# Shaping a nanobody against a Microbacterium endonuclease domain-containing protein

The target, an endonuclease domain-containing protein from Microbacterium: MSVLDALIHASECVDDVDFVAAVDSALHLQLLTRRDLDRLFSAVRPAKRLLRRLVNGRAESGTETIVRLLAIRLGFRVEVQKYIDGVGRVDLLLDGWLVVECDSKAHHSSWDEQREDRRRDQELAKRGYASYRALAEDILFHLDRVEAALRGYLLVGRKQLAGV

The starting binder, a nanobody (VHH) of 123 residues: QVQLVESGGGLVQAGGSLRLSCAASGFTSTIYVMGWYRQAPGKEREFVAAISIILLSTYYADSVKGRFTISRDNAKNTVYLQMNSLKPEDTAVYYCAVRTGFLTSDSERNIYWGQGTQVTVSS

The two are predicted to dock like this:
Amino acid sequence: MSVLDALIHASECVDDVDFVAAVDSALHLQLLTRRDLDRLFSAVRPAKRLLRRLVNGRAESGTETIVRLLAIRLGFRVEVQKYIDGVGRVDLLLDGWLVVECDSKAHHSSWDEQREDRRRDQELAKRGYASYRALAEDILFHLDRVEAALRGYLLVGRKQLAGV
Amino acid sequence: QVQLVESGGGLVQAGGSLRLSCAASGFTSTIYVMGWYRQAPGKEREFVAAISIILLSTYYADSVKGRFTISRDNAKNTVYLQMNSLKPEDTAVYYCAVRTGFLTSDSERNIYWGQGTQVTVSS
Repeated sequence: MSVLDALIHASECVDDVDFVAAVDSALHLQLLTRRDLDRLFSAVRPAKRLLRRLVNGRAESGTETIVRLLAIRLGFRVEVQKYIDGVGRVDLLLDGWLVVECDSKAHHSSWDEQREDRRRDQELAKRGYASYRALAEDILFHLDRVEAALRGYLLVGRKQLAGV
Repeated sequence: QVQLVESGGGLVQAGGSLRLSCAASGFTSTIYVMGWYRQAPGKEREFVAAISIILLSTYYADSVKGRFTISRDNAKNTVYLQMNSLKPEDTAVYYCAVRTGFLTSDSERNIYWGQGTQVTVSS
């Protein structure tokens, strides 16, 4: 069974969000091409074709896709793999001000690596961004914790809009 | 009917190795993630490692990265944790964890836990 055939079958068997995450992962792993997306979505039932607009081949990991879809459901505008001058590429940018990093990379526990993460957060803060580092274990096992944090950031945004 | 059977725990000297296994059976829903947590006396349960079956990726806590390796036997719904270069601070009860859903599910309704296996690392 080809990867394309397996994904067509999955569109009927798994949650819509999990299906989109599987498609994103397959694109990132180069198991599907962008031309294969046309074939995939013409082969799924018409009710499923709208899910194509949620697919984002720029995601670097499945954990990024899960947090992206959660953020969209919560009402955030989401940009994926955004380049910020002076900082580099961030995983997600929510509403233009909240950077979310999904633990998609192997890390060493050294003091030097921890310092580099803190300096990156400082550079983001200097430029007017807030940052949130979502733990992979929370994304995978305790997504409610990630949701709670993002809902807290919705409150921050609403307070700013309402003024002081 | 759902069962998670853990094995491979025991007593080992610092610098040694152990291999934990967790066999999953009785699931009627798709397994998305298999992994390991651990709990030392007087501490909160902490994440160790996971393998995402749907996302085809592995994840590790910083404290175990480079020393522990998670793997899966697709044919048997079994996950393994190879633990090398063990330290006394690795002493804990290790719990197998399985998740059957992602974004739309309450994590407590879709996470299944094993009974735990003791790992003791002597200095």

Residues are numbered sequentially along each chain, with no antibody scheme applied. Every structure and every change in binding described here comes from computation, and none from measurement.

The site combines exposed nonpolar side chains with acidic ones. In the starting complex, the target's Phe141 projects from a helix into a group formed by the binder's Val33, Tyr37, Ala50, Ala97, Arg99 and Ile111. From the binder's CDR2, Ile54 and Leu55 cover the target's Ala21, Ala22, Gly62 and Ile66, while Tyr59 lies across the target's Thr63, Ala136 and Leu140. In CDR1, Tyr32 hydrogen-bonds to the target's Asp18.

Each design is made from, and compared with, the best one so far, which we call the template.

## CDR3, between the target's Asp18 and Phe141

The binder with p.Leu103Pro should bind the target about as avidly as the template, according to the prediction. The leucine rests against the target's Ile66, whereas the proline meets the target's Leu143, and the binder's Tyr32 loses its hydrogen bond to the target's Asp18. One nonpolar contact seems to stand in for another without net benefit, so the starting sequence remains the template.

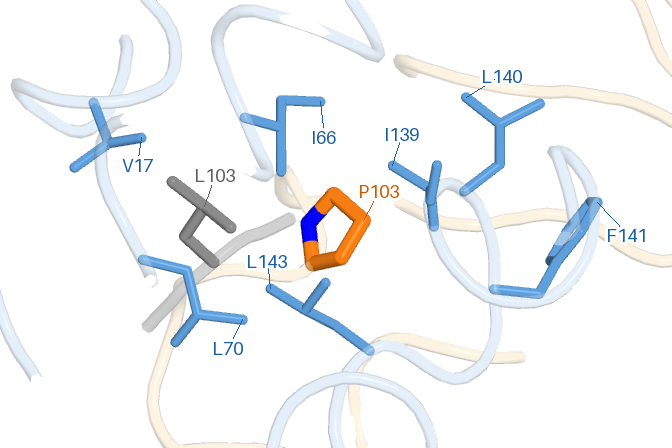
The p.Leu103Pro replacement, with the old side chain in gray, the new one in orange, and target residues including Ile66 and Leu143 in blue. Here and below, any dashes link polar atoms that lie close in one sampled model; the description keeps to bonds found in a majority of the models.

Taken on its own, p.Arg99His appears in the model to disfavor binding strongly. The arginine lies against the target's Phe141 and hydrogen-bonds to its backbone, but with histidine the binder cannot be placed reliably. A short, mostly uncharged ring may be unable to do what the long arginine does, though there are no trustworthy new contacts to check this against. The template keeps Arg99.

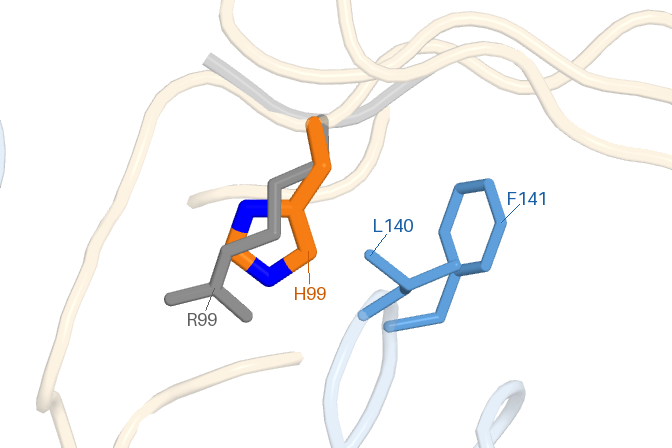
The p.Arg99His replacement beside the target's Leu140 and Phe141.

Per the model, p.Phe102Thr probably enhances recognition of the target. The phenylalanine only grazes the target's Asp18, while the threonine settles against the target's Asp15. A small polar side chain plausibly suits this acidic edge better than a large, poorly engaged hydrophobic ring. The gain comes even though the binder's Arg99 gives up its hydrogen bond to the backbone of the target's Phe141, and this design becomes the template.

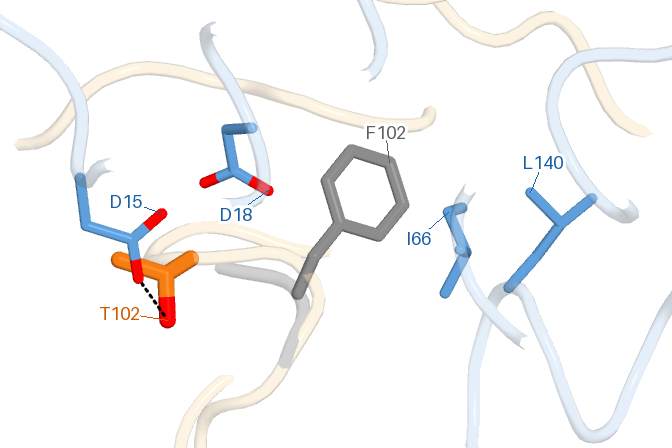
The p.Phe102Thr replacement with the target's Asp15, Asp18, Ile66 and Leu140.

With p.Arg99Lys, the binder is expected to bind about as avidly as the template. Both side chains lean on the target's Phe141. In this setting the position seems mainly to offer a stretch of methylene groups to the aromatic ring, which lysine can also do. The replacement is not carried forward.

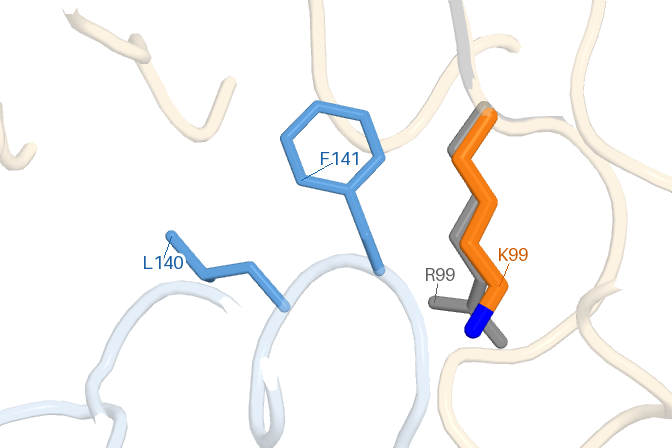
The p.Arg99Lys replacement next to the target's Leu140 and Phe141.

## Around the target's Leu140 and Phe141

Taken together, p.Tyr59Asn, p.Arg99Ile and p.Gly101Tyr are predicted to disfavor binding heavily. The binder's Tyr59 spans the target's Thr63 and Leu140, whereas the smaller asparagine meets the target's Ala136. The isoleucine preserves contact with the target's Phe141, and the new tyrosine lies against the target's Asp15 and Asp18, where glycine hardly reaches Asp18.

The whole binder shifts, and its Val33, Ala97 and Thr102 lose their respective contacts with the target's Leu140, Phe141 and Asp15. Removing one aromatic ring and adding another elsewhere may unseat it, but no single replacement can be blamed. The template stands.

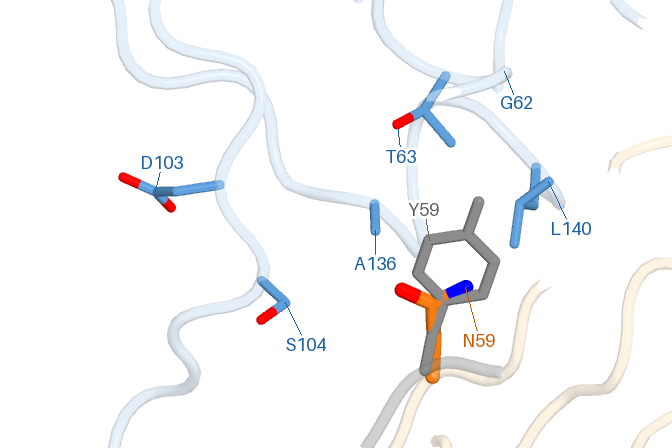
The p.Tyr59Asn replacement among target residues including Thr63, Ala136 and Leu140.

Per the model, p.Val33Met probably impairs recognition severely. Methionine touches the target's Leu140 and Phe141 just as valine does, but the binder's Ala97 parts from the target's Phe141. The longer side chain may crowd a space that compact valine already fills, keeping the target's ring from seating fully. Val33 stays in the template.

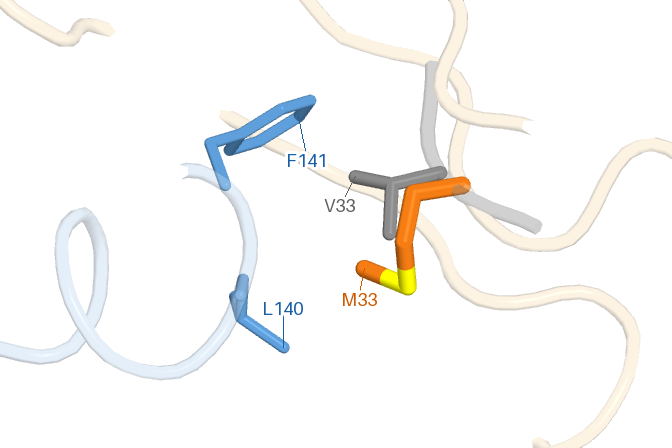
The p.Val33Met replacement facing the target's Leu140 and Phe141.

## The CDR loops and the target's Val14 to Ala22 stretch

The binder with p.Leu103Arg is predicted to bind more avidly than the template. Here the leucine contacts the target's Asp18 and Ile66, with a hydrogen bond from its backbone to that aspartate. The arginine only brushes the target's Asp15, and the binder's Phe47 loses touch with the target's Phe141, so the contacts do not explain the gain. A positive charge near an acidic patch might help at a distance. This design is the new template, carrying Thr102 and Arg103.

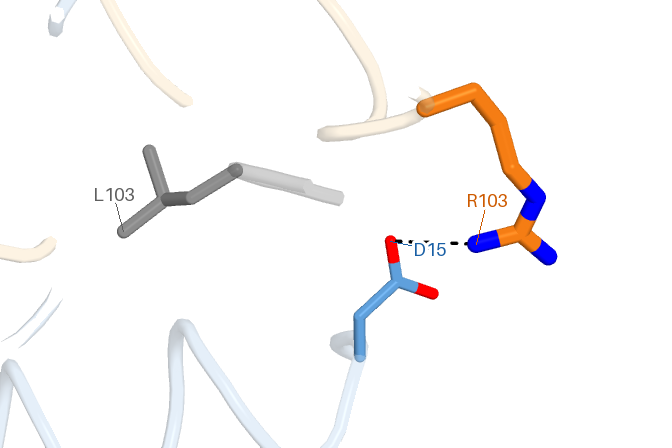
The p.Leu103Arg replacement near the target's Asp15, with the old binder superposed on the new pose.

By itself, p.Ile53Ser appears to carry a large penalty in predicted binding. Neither side chain keeps a lasting contact with the target, yet the surroundings change. The binder's Tyr32 loses a hydrogen bond to the backbone of the target's Asp15, and the binder's Val33 and Ile54 come away from the target's Leu140 and Asp18, respectively. The binder's Leu55 does gain the target's Ala26. The isoleucine may support the loops from within the nanobody, and the template retains it.

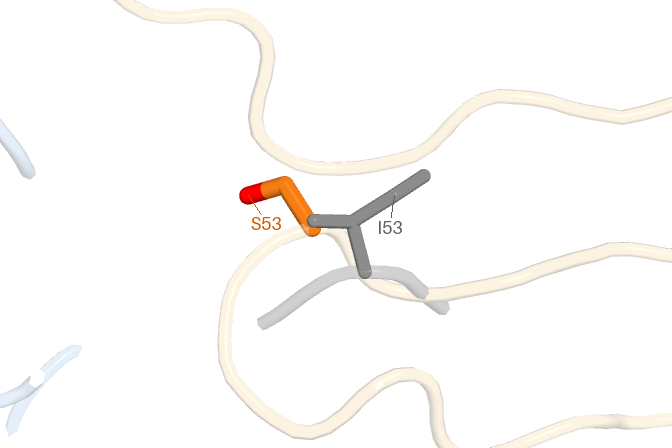
The p.Ile53Ser replacement, with no target residue near enough to be drawn.

In the model, the combination of p.Tyr32Arg, p.Thr58Asn and p.Arg99Leu probably impairs recognition greatly. At binder position 32, a salt bridge to the target's Asp18 replaces the tyrosine's contacts with the target's Val14 and Asp18 and its hydrogen bond to the Asp15 backbone. Binder position 58 has no persistent contact in either form. At 99, leucine still meets the target's Phe141 but cannot reproduce the hydrogen bond that arginine now makes to the backbone of the target's Leu140.

Elsewhere, the binder's Tyr37 and Phe47 pick up the target's Glu137 and Phe141, while the binder's Ser107 loses its hydrogen bond to the target's Asp144. A new salt bridge evidently does not guarantee a better design, although the three effects cannot be separated. None of the replacements is kept.

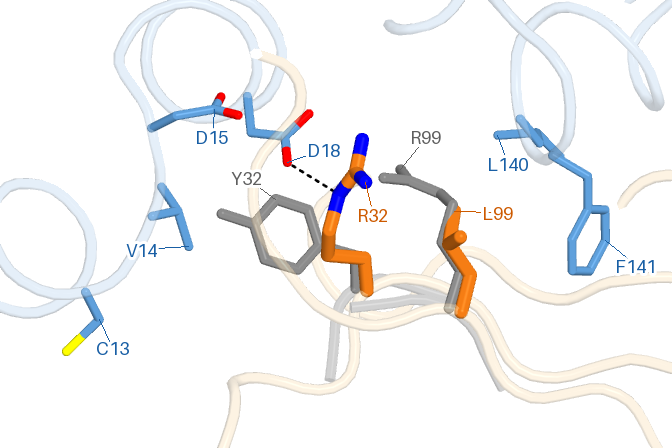
The p.Tyr32Arg and p.Arg99Leu replacements with target residues including Val14, Asp15, Asp18, Leu140 and Phe141.

The binder with p.Gly35Trp, p.Ile54Leu and p.Thr102His should, by prediction, bind more avidly than the template. Tryptophan brings a broad aromatic surface to the target's Phe141, which glycine scarcely reaches. Leucine keeps the isoleucine's contacts with the target's Val14 and Asp18 and adds Ala22. Where threonine now only skims the target's Asp15, histidine lies along the target's Cys13, Val14 and Asp15 and hydrogen-bonds to the aspartate's backbone and side chain.

The neighbors adjust. The binder's Tyr32 trades the target's Asp15 and Asp18 for Cys13, the binder's Phe47 and Leu55 gain the target's Phe141 and Ala22, and the binder's Val33 leaves the target's Leu140. Each replacement makes chemical sense, but the credit belongs to the set, and all three enter the template.

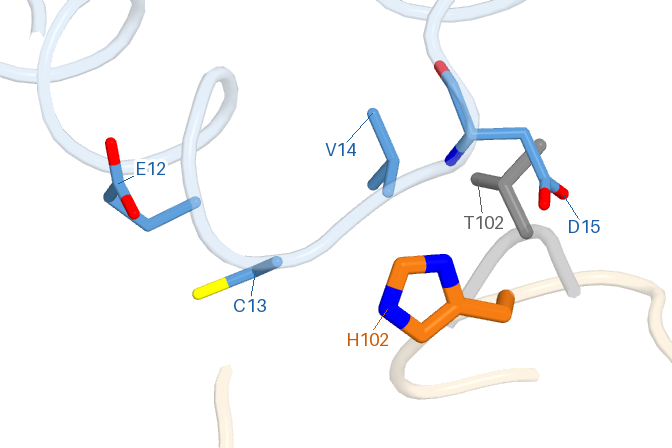
The p.Thr102His replacement alongside the target's Glu12, Cys13, Val14 and Asp15, with the old binder superposed on the new pose.

## The target's Asp18 and its surroundings

Taken alone, p.Arg99Asn appears in the computation to disfavor binding sharply. In the current template, Arg99 forms a salt bridge with the target's Asp18. Asparagine is shorter and neutral and finds no stable partner, which likely accounts for much of the loss. The binder's Tyr32 and Leu55 also release the target's Cys13 and Ala22, and the binder's Arg103 gains the target's Leu140 but loses a backbone hydrogen bond to the target's Asp15. The template is unchanged.

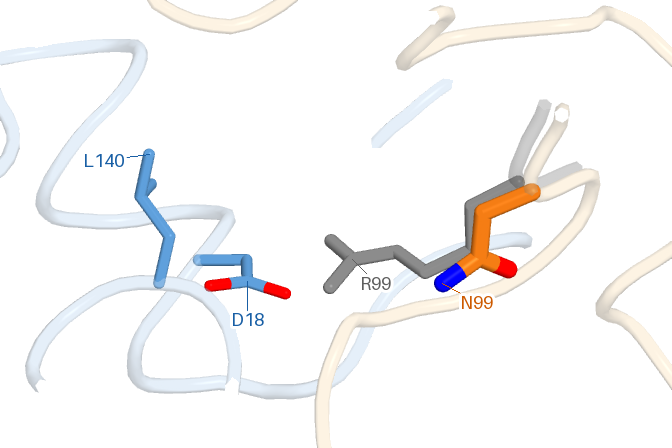
The p.Arg99Asn replacement with the target's Asp18 and Leu140.

Per the model, p.Arg99Lys on this template probably impairs recognition by a wide margin. Lysine retains the charge, yet it loses the salt bridge to the target's Asp18 and makes no consistent contact in its place. The same replacement is about neutral when the residue simply leans on the target's Phe141. Engaging the aspartate seems to need arginine's longer reach and forked guanidinium group, so how conservative a replacement is depends on its background. Arginine stays.

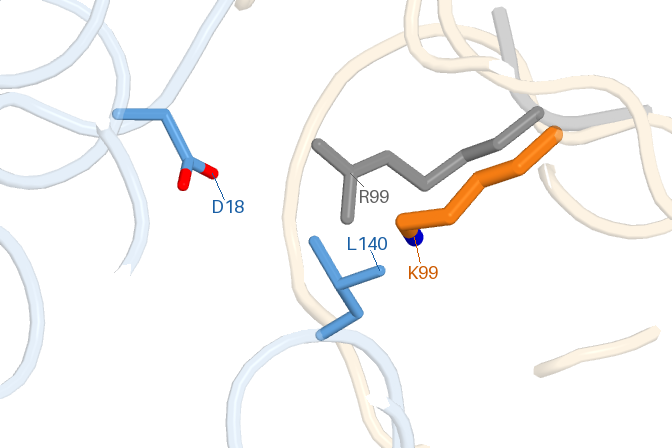
The p.Arg99Lys replacement with the target's Asp18 and Leu140.

The binder with p.Thr30Asn, p.Tyr59Leu and p.Thr104Leu is expected to bind far less avidly than the template. The binder's Thr30 and Thr104 make only glancing contact with the target's His9 and Asp15, whereas its Tyr59 covers the target's Thr63, Ala136 and Leu140. The variant has no dependable binding geometry. Loss of the broad tyrosine ring is the natural suspect, but it is not tested alone. The design is set aside.

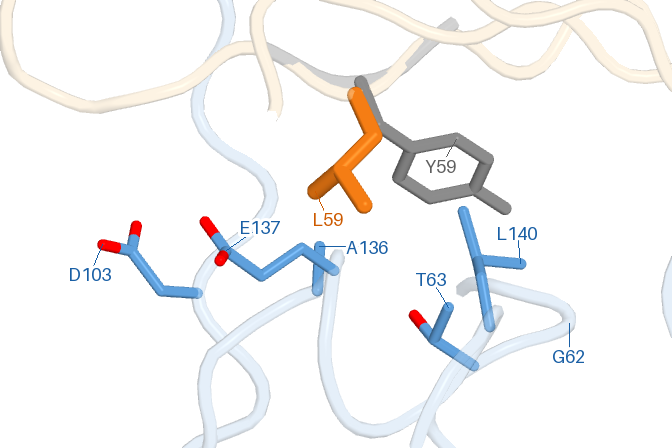
The p.Tyr59Leu replacement near target residues including Thr63, Ala136 and Leu140, with the variant superposed on the template's pose.

On its own, p.Arg99Val appears strongly unfavorable for modelled binding. Short, nonpolar valine cannot form the salt bridge to the target's Asp18 and establishes no other lasting contact. The binder's His102 gains a hydrogen bond to the backbone of the target's Cys13, while the binder's Arg103 no longer rests against the target's Asp15. The missing salt bridge is again the likeliest cause, and the template keeps its arginine.

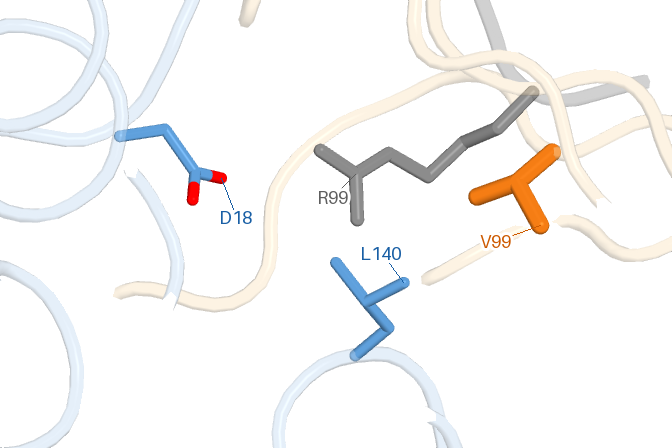
The p.Arg99Val replacement with the target's Asp18 and Leu140.

Per the model, combining p.Tyr32Val, p.Arg99Lys and p.Ile111Leu probably impairs recognition severely. The tyrosine lies against the target's Cys13 and Val14, while valine only just reaches the latter. Lysine hydrogen-bonds to the backbone of the target's Leu140 instead of pairing with the target's Asp18, and binder position 111 has no sustained contact either way.

The binder's His102 swaps its hydrogen bond to the target backbone from Asp15 to Cys13. The binder's Arg103 loses its own backbone bond to the target's Asp15, and the binder's Leu55 leaves the target's Ala22. Since lysine alone is very costly on this template, the result says little about the other two replacements. None is carried forward.

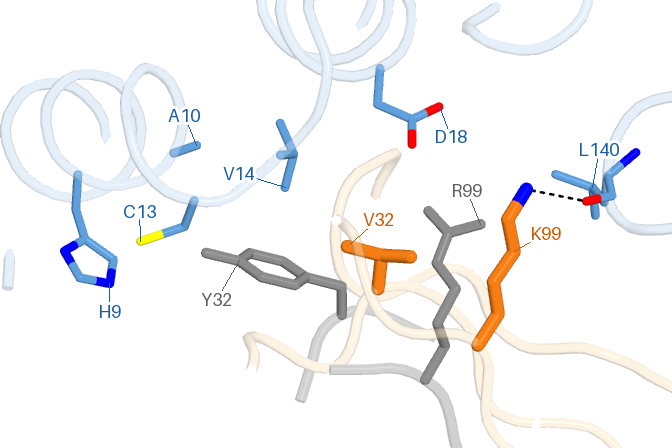
The p.Tyr32Val and p.Arg99Lys replacements with target residues including Cys13, Val14, Asp18 and Leu140.

The binder with p.Leu54Val is predicted to bind much less avidly than the template. The leucine stretches across the target's Val14, Asp18 and Ala22, and with valine no convincing complex emerges. Both isoleucine and leucine are accommodated here, so insufficient length is a more plausible cause than branching near the backbone, which valine shares with isoleucine. The template keeps Leu54.

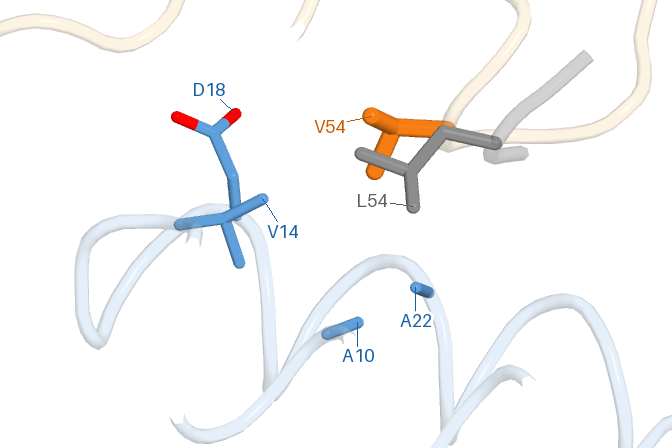
The p.Leu54Val replacement with the target's Ala10, Val14, Asp18 and Ala22.

## The interface as a whole

The best design overall differs from the start by p.Gly35Trp, p.Ile54Leu, p.Phe102His (by way of threonine) and p.Leu103Arg. It is predicted to bind far better than the starting nanobody, and its interface is modelled with confidence.

Its sequence is: QVQLVESGGGLVQAGGSLRLSCAASGFTSTIYVMWWYRQAPGKEREFVAAISILLLSTYYADSVKGRFTISRDNAKNTVYLQMNSLKPEDTAVYYCAVRTGHRTSDSERNIYWGQGTQVTVSS

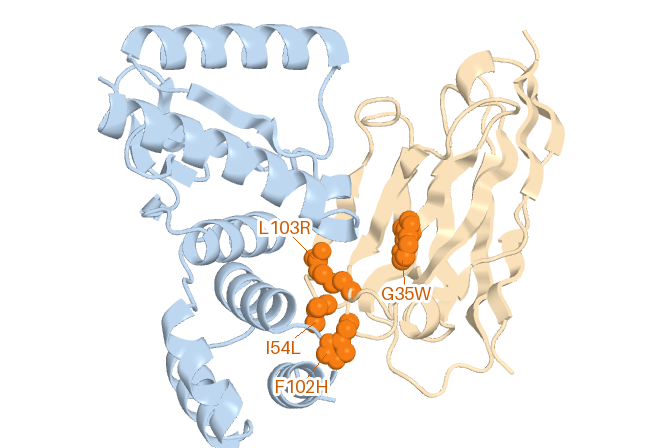
The final complex, with the target in pale blue, the binder in pale orange, and the side chains that differ from the start as orange spheres.

The predictions favor a binder that surrounds the target's Phe141 with well-fitted nonpolar groups: compact Val33 and Ala50, together with aromatic Trp35 and Phe47. In CDR2 they favor a leucine-sized side chain at 54, with Leu55 and Tyr59 covering the neighboring helical surfaces of the target. Toward the target's acidic Asp15 and Asp18, they favor polar and basic residues in CDR3: a hydrogen-bonding side chain at 102, and arginines at 99 and 103, both of which pair with the target's Asp18 in the final complex. The cases for the binder's Tyr32, Trp35, Tyr59 and His102, and for leucine over isoleucine at 54, rest on combined replacements and are less certain.

The predictions argue against lengthening the binder's Val33 to methionine, shortening its Leu54 to valine, or changing its Ile53 to serine, even though that residue has no steady hold on the target. Most consistently, they argue against replacing the binder's Arg99 once it pairs with the target's Asp18, even with lysine.